The starting design is an antibody Fv that sits against a MarR family transcriptional regulator from Clostridium, covering one helix and the strands beside it. Every structure and outcome here comes from a computed prediction of the interface, with no affinities measured.

Target sequence: MNEGELLKSFMKFKGIHRRMCLNEFRKLEISKGQPKILNYLAENNGSIQKDIAQNCNIEPATVTSILATMERVGFVERRPNADDRRILNVYLTEKGKITQLKLQKAMYNIEKKCFKNFSEEEKKLIKSFFERMYNNLNEGDEATNGKTT

Starting design: VH: QVQLQQSGPRLVRPSQTLSLTCAISGDSVSNRWVSWSWIRQSPSRGLEWLGRTYYKDSWKNDYAVSVKSRITVNPDTSRNQFTLQLNSVTPEDTALYYCARYHLSYPPDGGGYFDYWGQGTLVTVSS VL: QSALTQPASVSGSPGQSITISCTGTSSDDVIIDLVNWYQQHPDKAPKVLLYEVSKRPSGVSSRFSGSKSGNTASLTISGLQAEDQADYHCSSLTSDLKVVFGGGTKLTVL

This is the structural model for those sequences.
């Protein structure tokens, strides 16, 4: 196998997977950055903007912009914090919850397409290959020190 | 503690307007985080959601398709209550009527469900 | 169009487990992931038992559990007791945020 052939194959897969995800986002009228926040709030409803930024790995100013758009389109509402009215807690609306559930289903269907005709053994193997690649990139010259980044 | 207290007539003649009131204590009808619904129950159709009112930037309503042409749900902020008006009733509108509260934006420790209900008002439509 | 279908009645003996189903159509009109379950005793308003299929509000016995498979949500009552004799209703939302209820299930404890 030539060096670089695996990278080309990975980049082709990554490209089509991203295009399919963006197409589903367009159908759901979800814009960039919103998927992460919808998914986070589904498990962490009522979070403050600081926690959303930290846990979604999004710059605070960018989170502010994304939340303003999400509130305008009706996915979230912000309520004053009971202890400090200057702080806003962010909650999913009925529309936001339904949109998040549709997003979750769409992503699951893309995953099913990716692994069509894979055996359970093949899925276990590919999972182990991704973990090994992650560990290799996360380590310096010392194989044991890069378990967490 | 939130309590919903219903009032209104128990007998209505066909073609008249059914009118019921739900008085709220422990919350405000203008609470922007919740909505206020009317639900009815009959042996033949079970529970049936009729419609709701709620306040965002203005008062809003959503109605079930089956009754949309005949129903009005109105808030009364001065009395902290909301009303049901159902026009042109027939005997098929005979049912046990409930008012209930529902969360529009989901709280951290709950979800979208009817958490407080009125005591129910049995309304008979007959001559 | 879309509806939630429940069996009209179920029965069981004390100590048994019983299951009540709530089935929607294959359409997008009813969101099965948002199914709620209500218990209603005679002459009383319904009371929520479960929300979002399997989540239990504070104060509801762990004998009540929920699951889903495909387009069917299920309420399971374990260790059946006489006071469980009641009507059980499922509900959910449509995509346009309207509430729908199932037809209700009468549970008889033998």
């Amino acid at each position: 196998m030539n060096e670089g052939e695996l990278l080309k194959s990975f980049m082709k897969f990554k490209g089509i997977h991203r295009r399919m995800c963006l197409n589903e986002f367009r159908k759901l009228e979800i814009s960039k950055g919103q998927p992460k926040i919808l998914n986070y709030l589904a498990e962490n409803n009522g979070s403050i903007q600081k926690d959303i930024a930290q846990n979604c790995n999004i710059e605070p100013a960018t989170v502010t912009s994304i939340l303003a758009t999400m509130e305008r389109v009706g996915f979230v509402e912000r309520r004053p914090n009971a202890d400090d009215r200057r702080i806003l807690n962010v909650y999913l609306t009925e529309k936001g919850k339904i949109t998040q559930l549709k997003l979750q289903k769409a992503m699951y269907n893309i995953e099913k397409k990716c692994f069509k005709n894979f055996s359970e053994e093949e899925k276990k193997l590919i999972k182990s290959f991704f973990e090994r690649m992650y560990n290799n990139l996360n380590e310096g010259d010392e194989a044991t020190n890069g378990k967490t980044t | 503690q939130v309590q919903l207290q219903q009032s209104g007539p128990r007998l209505v003649r066909p073609s008249q307007t059914l009118s019921l009131t739900c008085a709220i204590s422990g919350d405000s009808v203008s609470n922007r985080w919740v909505s206020w619904s009317w639900i009815r129950q009959s042996p033949s159709r079970g529970l049936e959601w009729l419609g709701r009112t709620y306040y965002k930037d203005s008062w809003k309503n959503d109605y079930a398709v089956s009754v949309k042409s005949r129903i009005t749900v109105n808030p009364d902020t001065s009395r902290n209550q909301f009303t049901l008006q159902l026009n042109s009733v027939t005997p098929e509108d005979t049912a046990l009527y409930y008012c209930a509260r529902y969360h529009l934006s989901y709280p951290p420790d709950g979800g979208g469900y009817f958490d407080y209900w009125g005591q129910g008002t049995l309304v008979t439509v007959s001559s | 169009q879309s509806a939630l279908t429940q069996p009209a009645s179920v029965s069981g003996s004390p100590g048994q487990s019983i299951t009540i189903s709530c089935t929607g159509t294959s359409s997008d009109d009813v969101i099965i992931d948002l199914v709620n379950w209500y218990q209603q005793h005679p002459d009383k308003a319904p009371k929520v038992l479960l929300y979002e299929v399997s989540k239990r509000p504070s104060g509801v016995s762990s004998r009540f559990s929920g699951s889903k498979s495909g387009n069917t949500a299920s309420l399971t009552i374990s260790g059946l007791q006489a006071e469980d004799q009641a009507d059980y209703h499922c509900s959910s939302l449509t995509s346009d945020l309207k509430v729908v209820f199932g037809g209700g299930t009468k549970l008889t404890v033998l």

Numbering is sequential along each chain. Antibody residues are marked VH or VL, and unmarked residues belong to the target.

The target's E94 lies at the center of the site, forming a salt bridge with VH R52 and a backbone hydrogen bond with VH L104. On the strands, VH W33 rests against E77 and R79, while VH P108 meets Y91. Along the helix, VL L34 touches K97, I98 and L101, and VL E52 pairs with K97. Each variant is compared with the reference, the best design so far, beginning with this one.

VH Y106E replaces a CDR-H3 tyrosine that lies against E94 and K97 and hydrogen-bonds through its backbone to N45 and L92. The predicted interface after this swap is far less stable. The variant has no reliable pose, but losing the ring and placing an acid near E94 could both be costly.

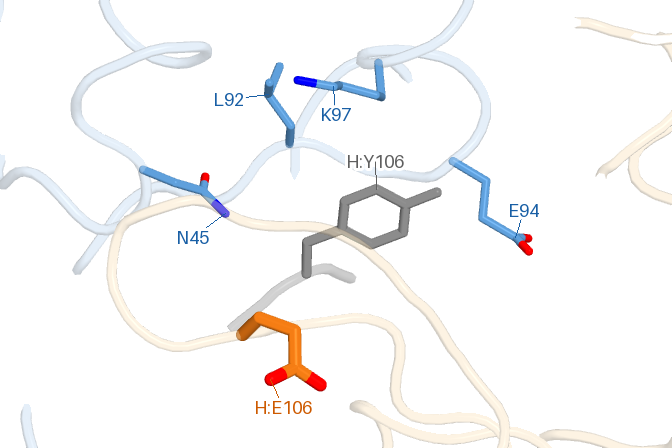
VH Y106E is overlaid on the reference pose near N45, L92, E94 and K97, with the old side chain gray, the new one orange and target residues blue. Each close-up shows one of several predicted models, with close polar atoms joined by dashes; the discussion ignores those that don't recur across predictions.

VH K56N changes a CDR-H2 lysine that leans on E77 and forms a salt bridge with it. Under this swap, predicted binding is worse. The new contacts are uncertain, though a shorter, neutral asparagine cannot supply the same charge pairing.

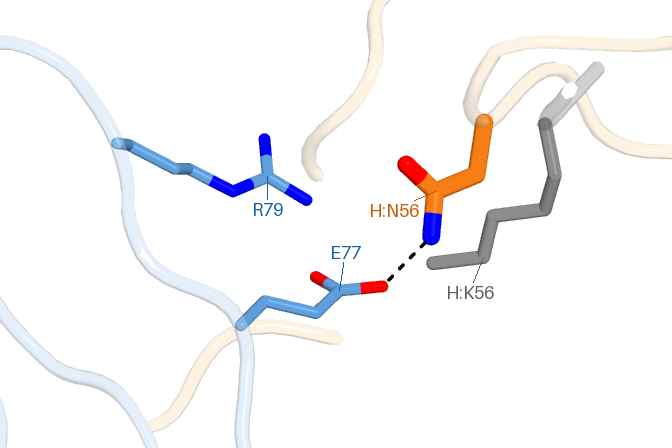
VH K56N is shown with the target's E77 and R79.

VL T94V alters a CDR-L3 threonine that only grazes I98. According to the prediction, this variant binds worse than the reference. Valine is similar in size but lacks the hydroxyl. With no dependable pose and so little contact to begin with, the loss goes unexplained.

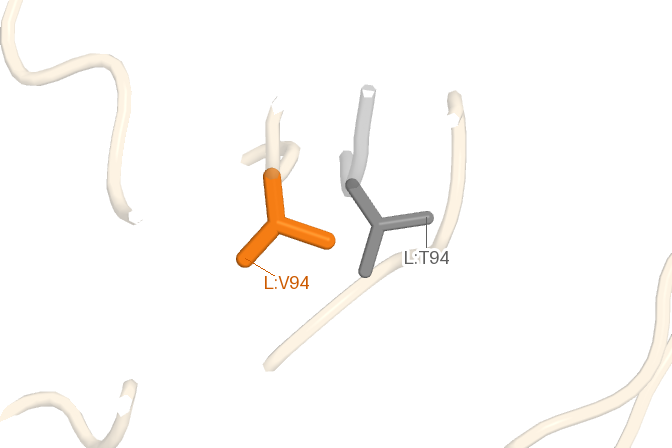
VL T94V is shown with no target residue close enough to draw.

VH Y106F/VL L97Y removes the hydroxyl from the tyrosine beside E94 and K97 and enlarges a CDR-L3 leucine that also touches E94. The modelled interface is far less stable. No trustworthy pose emerges. The missing hydroxyl or crowding near E94 could be responsible, and the pair does not separate them.

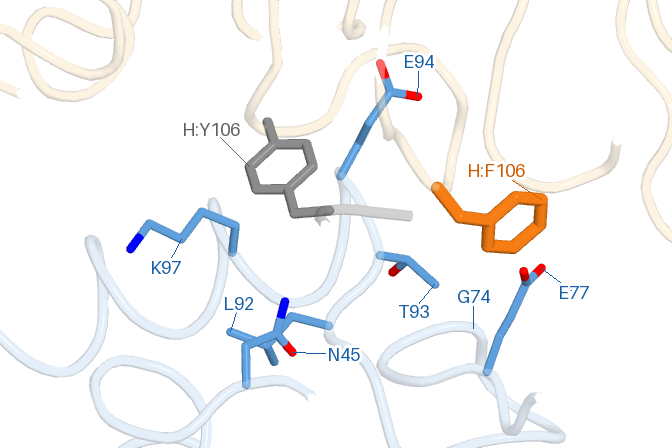
VH Y106F is overlaid on the reference pose among N45, G74, E77, L92, T93, E94 and K97.

VH W33R/Y102K puts positive charges in place of two aromatics, the CDR-H1 tryptophan on E77 and R79 and a CDR-H3 tyrosine on E94. Under these swaps, predicted binding is better, and the variant becomes the reference.

VH K102 now forms a salt bridge with E94, and VL L93 comes into contact with the same glutamate. VH R33 pairs with E77 but sits near the positive R79, while VH K56 loses its bridge to E77 and VH S105 loses a hydrogen bond to R79. Matching the target's acids probably helps. The exchange looks cleaner at VH 102, although neither swap is tested alone.

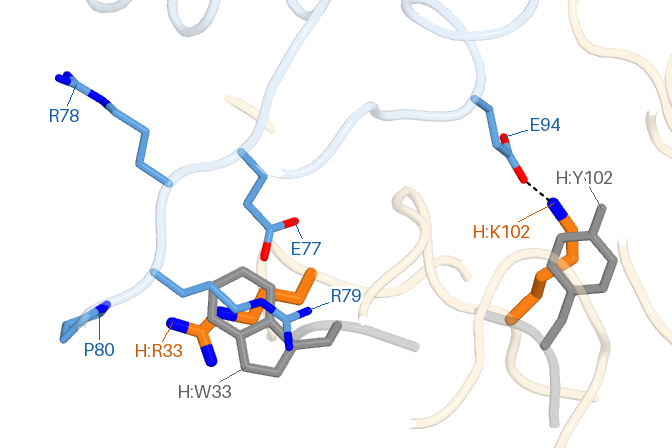
VH W33R/Y102K is shown with E77, R78, R79, P80 and E94.

VL S95N lengthens a CDR-L3 serine that brushes I98 and K102. The prediction has this variant binding about as well as the reference, so the serine stays. The asparagine makes fuller contact with K102, but that touch at the rim of the site seems to add little.

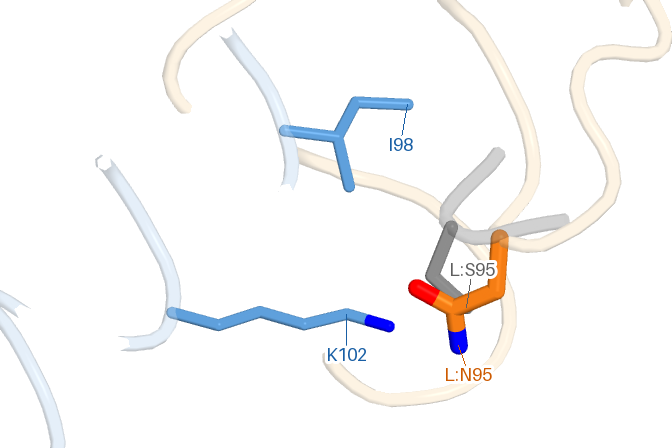
VL S95N is shown beside I98 and K102.

VH P107I replaces a CDR-H3 proline that rests on R79. The computed interface after this swap is more stable, and the isoleucine is carried forward. It keeps the R79 contact and also reaches Y91. A branched hydrocarbon plausibly suits the surface offered by a tyrosine ring and the stem of an arginine, and removing proline may also let the loop adjust.

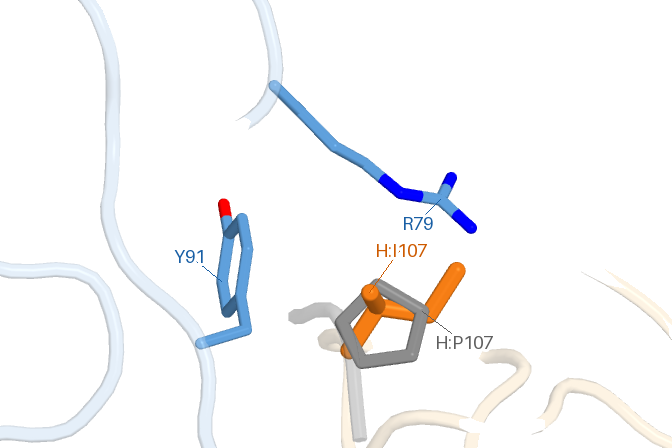
VH P107I is shown with R79 and Y91.

VL D33N neutralizes a CDR-L1 aspartate lying against L101. Predicted binding is essentially unaffected, and the reference stands. The similarly shaped asparagine touches L101 too, which suggests that this contact does not depend on charge.

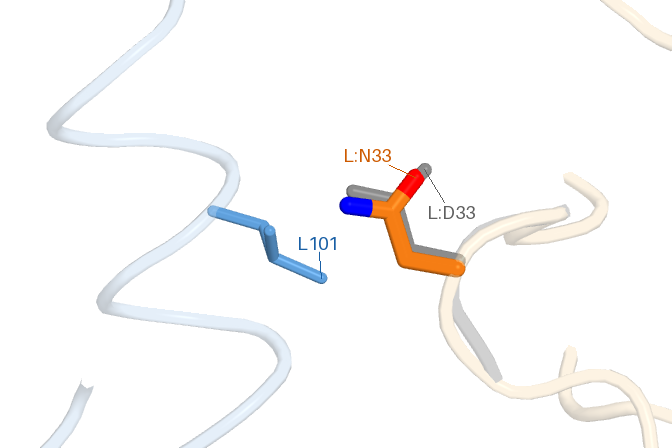
VL D33N is shown next to L101.

VL L93E puts an acid in place of a CDR-L3 leucine that contacts E94 and I98. According to the prediction, the variant binds far worse than the reference. The glutamate loses I98 and brings its negative charge up against E94. Repulsion, together with the loss of a hydrophobic contact, is the likely cause.

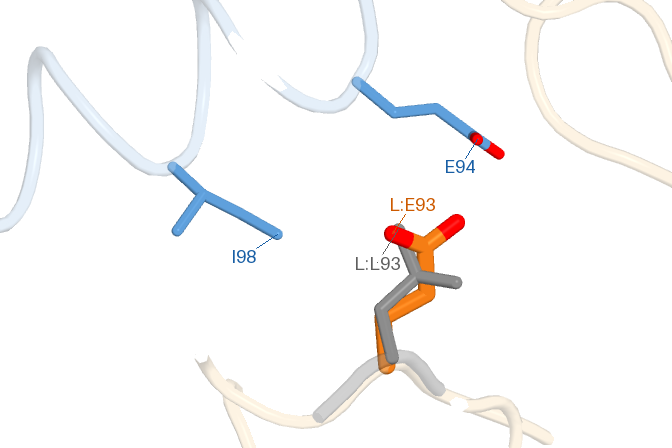
VL L93E is shown with E94 and I98.

VH R33W/G112F restores tryptophan where arginine has been pairing with E77 next to R79, and adds a ring at a CDR-H3 glycine with no consistent target contact. The predicted interface is more stable, making this the new reference.

VH F112 lies across T93, E94 and K97. The bridge from VH K56 to E77 and the hydrogen bond from VH S105 to R79 both return. VH Y106 gives up its contacts with T93 and E94 and trades its hydrogen bond to N45 for packing there. The phenylalanine may fill spare room while the tryptophan relieves repulsion with R79, but their shares of the gain are unknown.

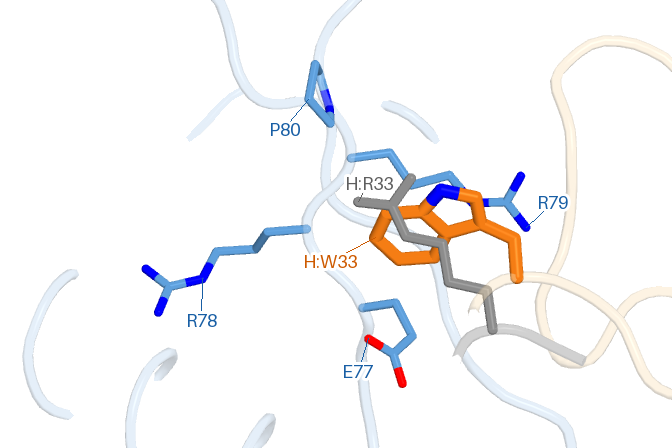
VH R33W is shown with E77, R78, R79 and P80.

VH W33Y/L104H changes the tryptophan on E77 and R79 along with the CDR-H3 leucine whose backbone bonds to E94. Under these swaps, expected binding is about the same, and neither is kept. The tyrosine retains R79 but not E77, and the histidine preserves the backbone bond, which needs no particular side chain. VH R52 loses its bridge to E94 and VH Y106 loses a backbone bond to R79, so the contacts do not fully explain the even result.

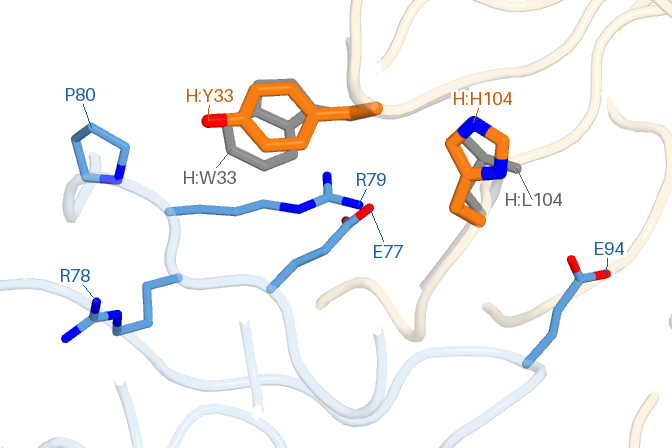
VH W33Y/L104H is shown with E77, R78, R79, P80 and E94.

VH L104K/F112W puts lysine at that same backbone contact with E94 and enlarges the ring covering T93, E94 and K97. This variant is predicted to bind far worse than the reference.

The lysine keeps the backbone bond and gains a salt bridge to E77, and the tryptophan extends to L92. Elsewhere, however, VH R52 and VH K56 lose their bridges to E94 and E77, and VH Y106 loses its bond to R79. The lysine may compete for E77, or the larger ring may displace its neighbors. New contacts can come at the expense of existing ones.

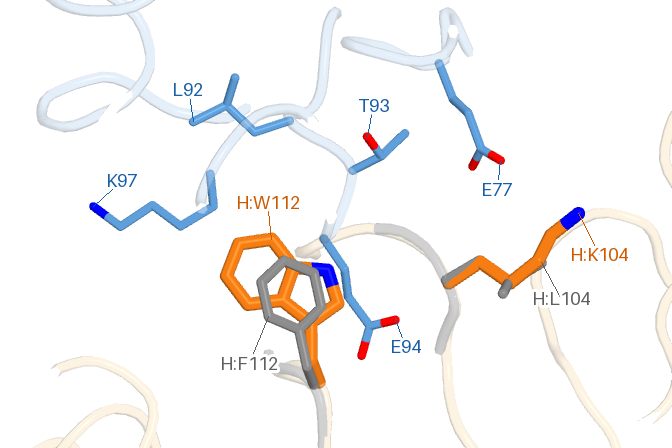
VH L104K/F112W is shown with E77, L92, T93, E94 and K97.

VH I107D replaces the isoleucine, which in the current reference only lightly touches R79 and Y91. The modelled interface after the swap is less stable. Aspartate makes no lasting contact, even with the positive R79 nearby. Together with the proline comparison, this suggests that the position favors nonpolar bulk.

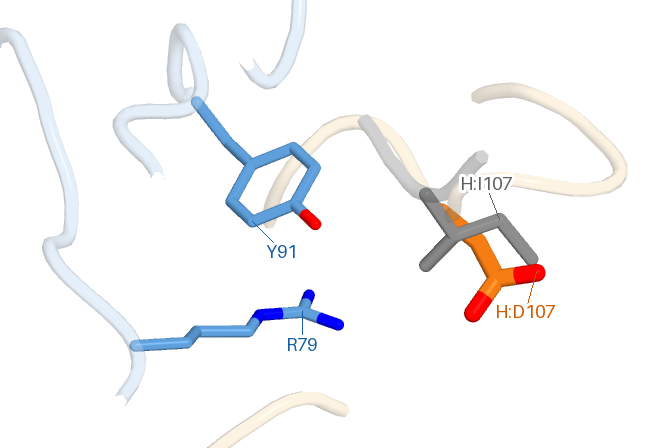
VH I107D is shown with R79 and Y91.

VH W33R/Y106A removes two rings: the tryptophan on E77 and R79, and the tyrosine now nestled among N45, Y91, L92 and K97. Under these swaps, predicted binding is worse. The alanine's backbone bonds to L92 and N45, but the ring's packing and the backbone bond to R79 are gone. The arginine sits beside R79, this time without bridging to E77, and VH K56 loses its own bridge. Either swap could account for the decline.

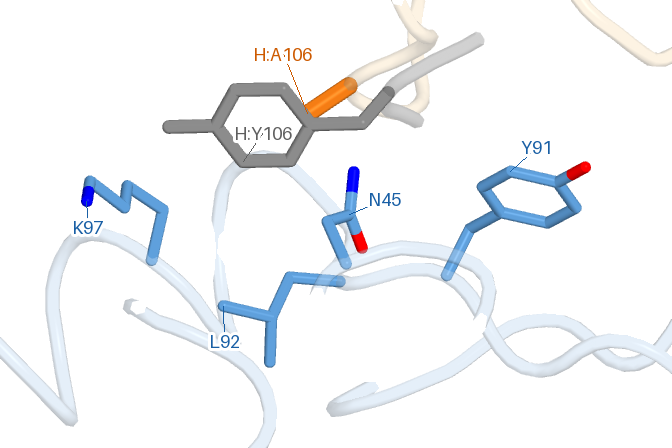
VH Y106A is shown with N45, Y91, L92 and K97.

VH L104R/F112R places arginines at the leucine that bonds to the E94 backbone and at the phenylalanine over T93, E94 and K97. According to the prediction, this variant binds far worse than the reference.

VH R104 pairs with E77 but gives up the backbone bond. VH R112 hydrogen-bonds to the T93 backbone and still touches E94 and K97, while VH R52 loses its bridge and VH S105 loses packing. Positive charge near the target's acids apparently helps only where the loop can accommodate it.

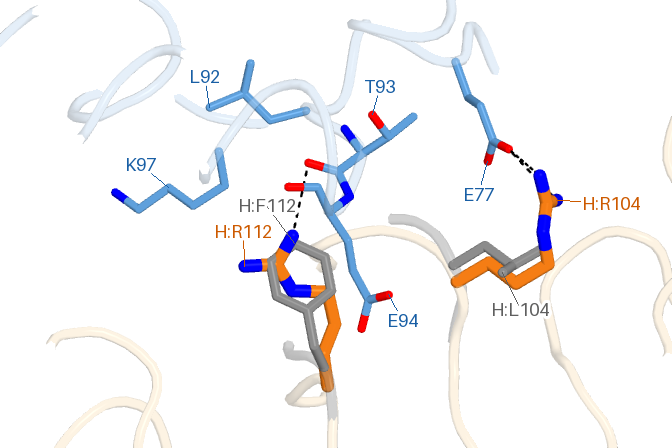
VH L104R/F112R is shown with E77, L92, T93, E94 and K97.

VH W33D/F112E substitutes acids for the tryptophan on E77 and R79 and the phenylalanine on T93, E94 and K97. The computed interface is far less stable. The aspartate gains a bridge to R79 but lies near E77, and the glutamate faces E94 with none of the ring's packing. Hydrogen bonds from VH L104 to E94 and from VH S105 to R79 also disappear. Repulsion and lost aromatic surface probably both contribute.

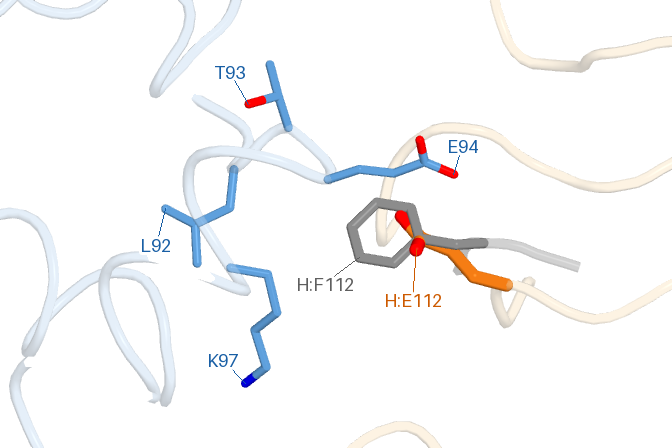
VH F112E is shown with L92, T93, E94 and K97.

The best design of the series carries VH Y102K/P107I/G112F, with VH 33 back at its original tryptophan. It has a confidently modelled interface and is predicted to bind far better than the start.

Final design: VH: QVQLQQSGPRLVRPSQTLSLTCAISGDSVSNRWVSWSWIRQSPSRGLEWLGRTYYKDSWKNDYAVSVKSRITVNPDTSRNQFTLQLNSVTPEDTALYYCARKHLSYIPDGGFYFDYWGQGTLVTVSS VL: QSALTQPASVSGSPGQSITISCTGTSSDDVIIDLVNWYQQHPDKAPKVLLYEVSKRPSGVSSRFSGSKSGNTASLTISGLQAEDQADYHCSSLTSDLKVVFGGGTKLTVL

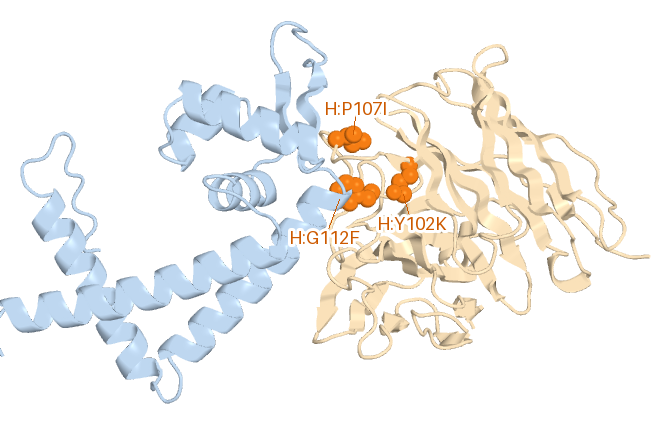
The final complex is shown with the target pale blue, the antibody pale orange and the VH Y102K/P107I/G112F side chains as orange spheres.

Against this target, the predictions favor a binder that meets two glutamates with well-placed positive charges: VH R52 and VH K102 for E94, and VH K56 for E77. CDR-H3 carries much of the rest, with backbone hydrogen bonds from VH 104 to E94 and from VH 106 to L92 and R79. Around those bonds, the favored side chains are tyrosine at VH 106, isoleucine at VH 107, phenylalanine at VH 112 and an aromatic at VH 33, though the evidence at VH 33, 102 and 112 comes only from paired swaps. On the helix side, the predictions support keeping VL L93 and VL T94, while VL 33 and VL 95 tolerate asparagine.

The clearest thing to avoid is a new acid near E94, and an acid at VH 107 is disfavored too. So is combining a long basic residue at VH 104 with tryptophan or arginine at VH 112: both such variants gain a salt bridge, disturb the surrounding contacts and are predicted to bind far worse.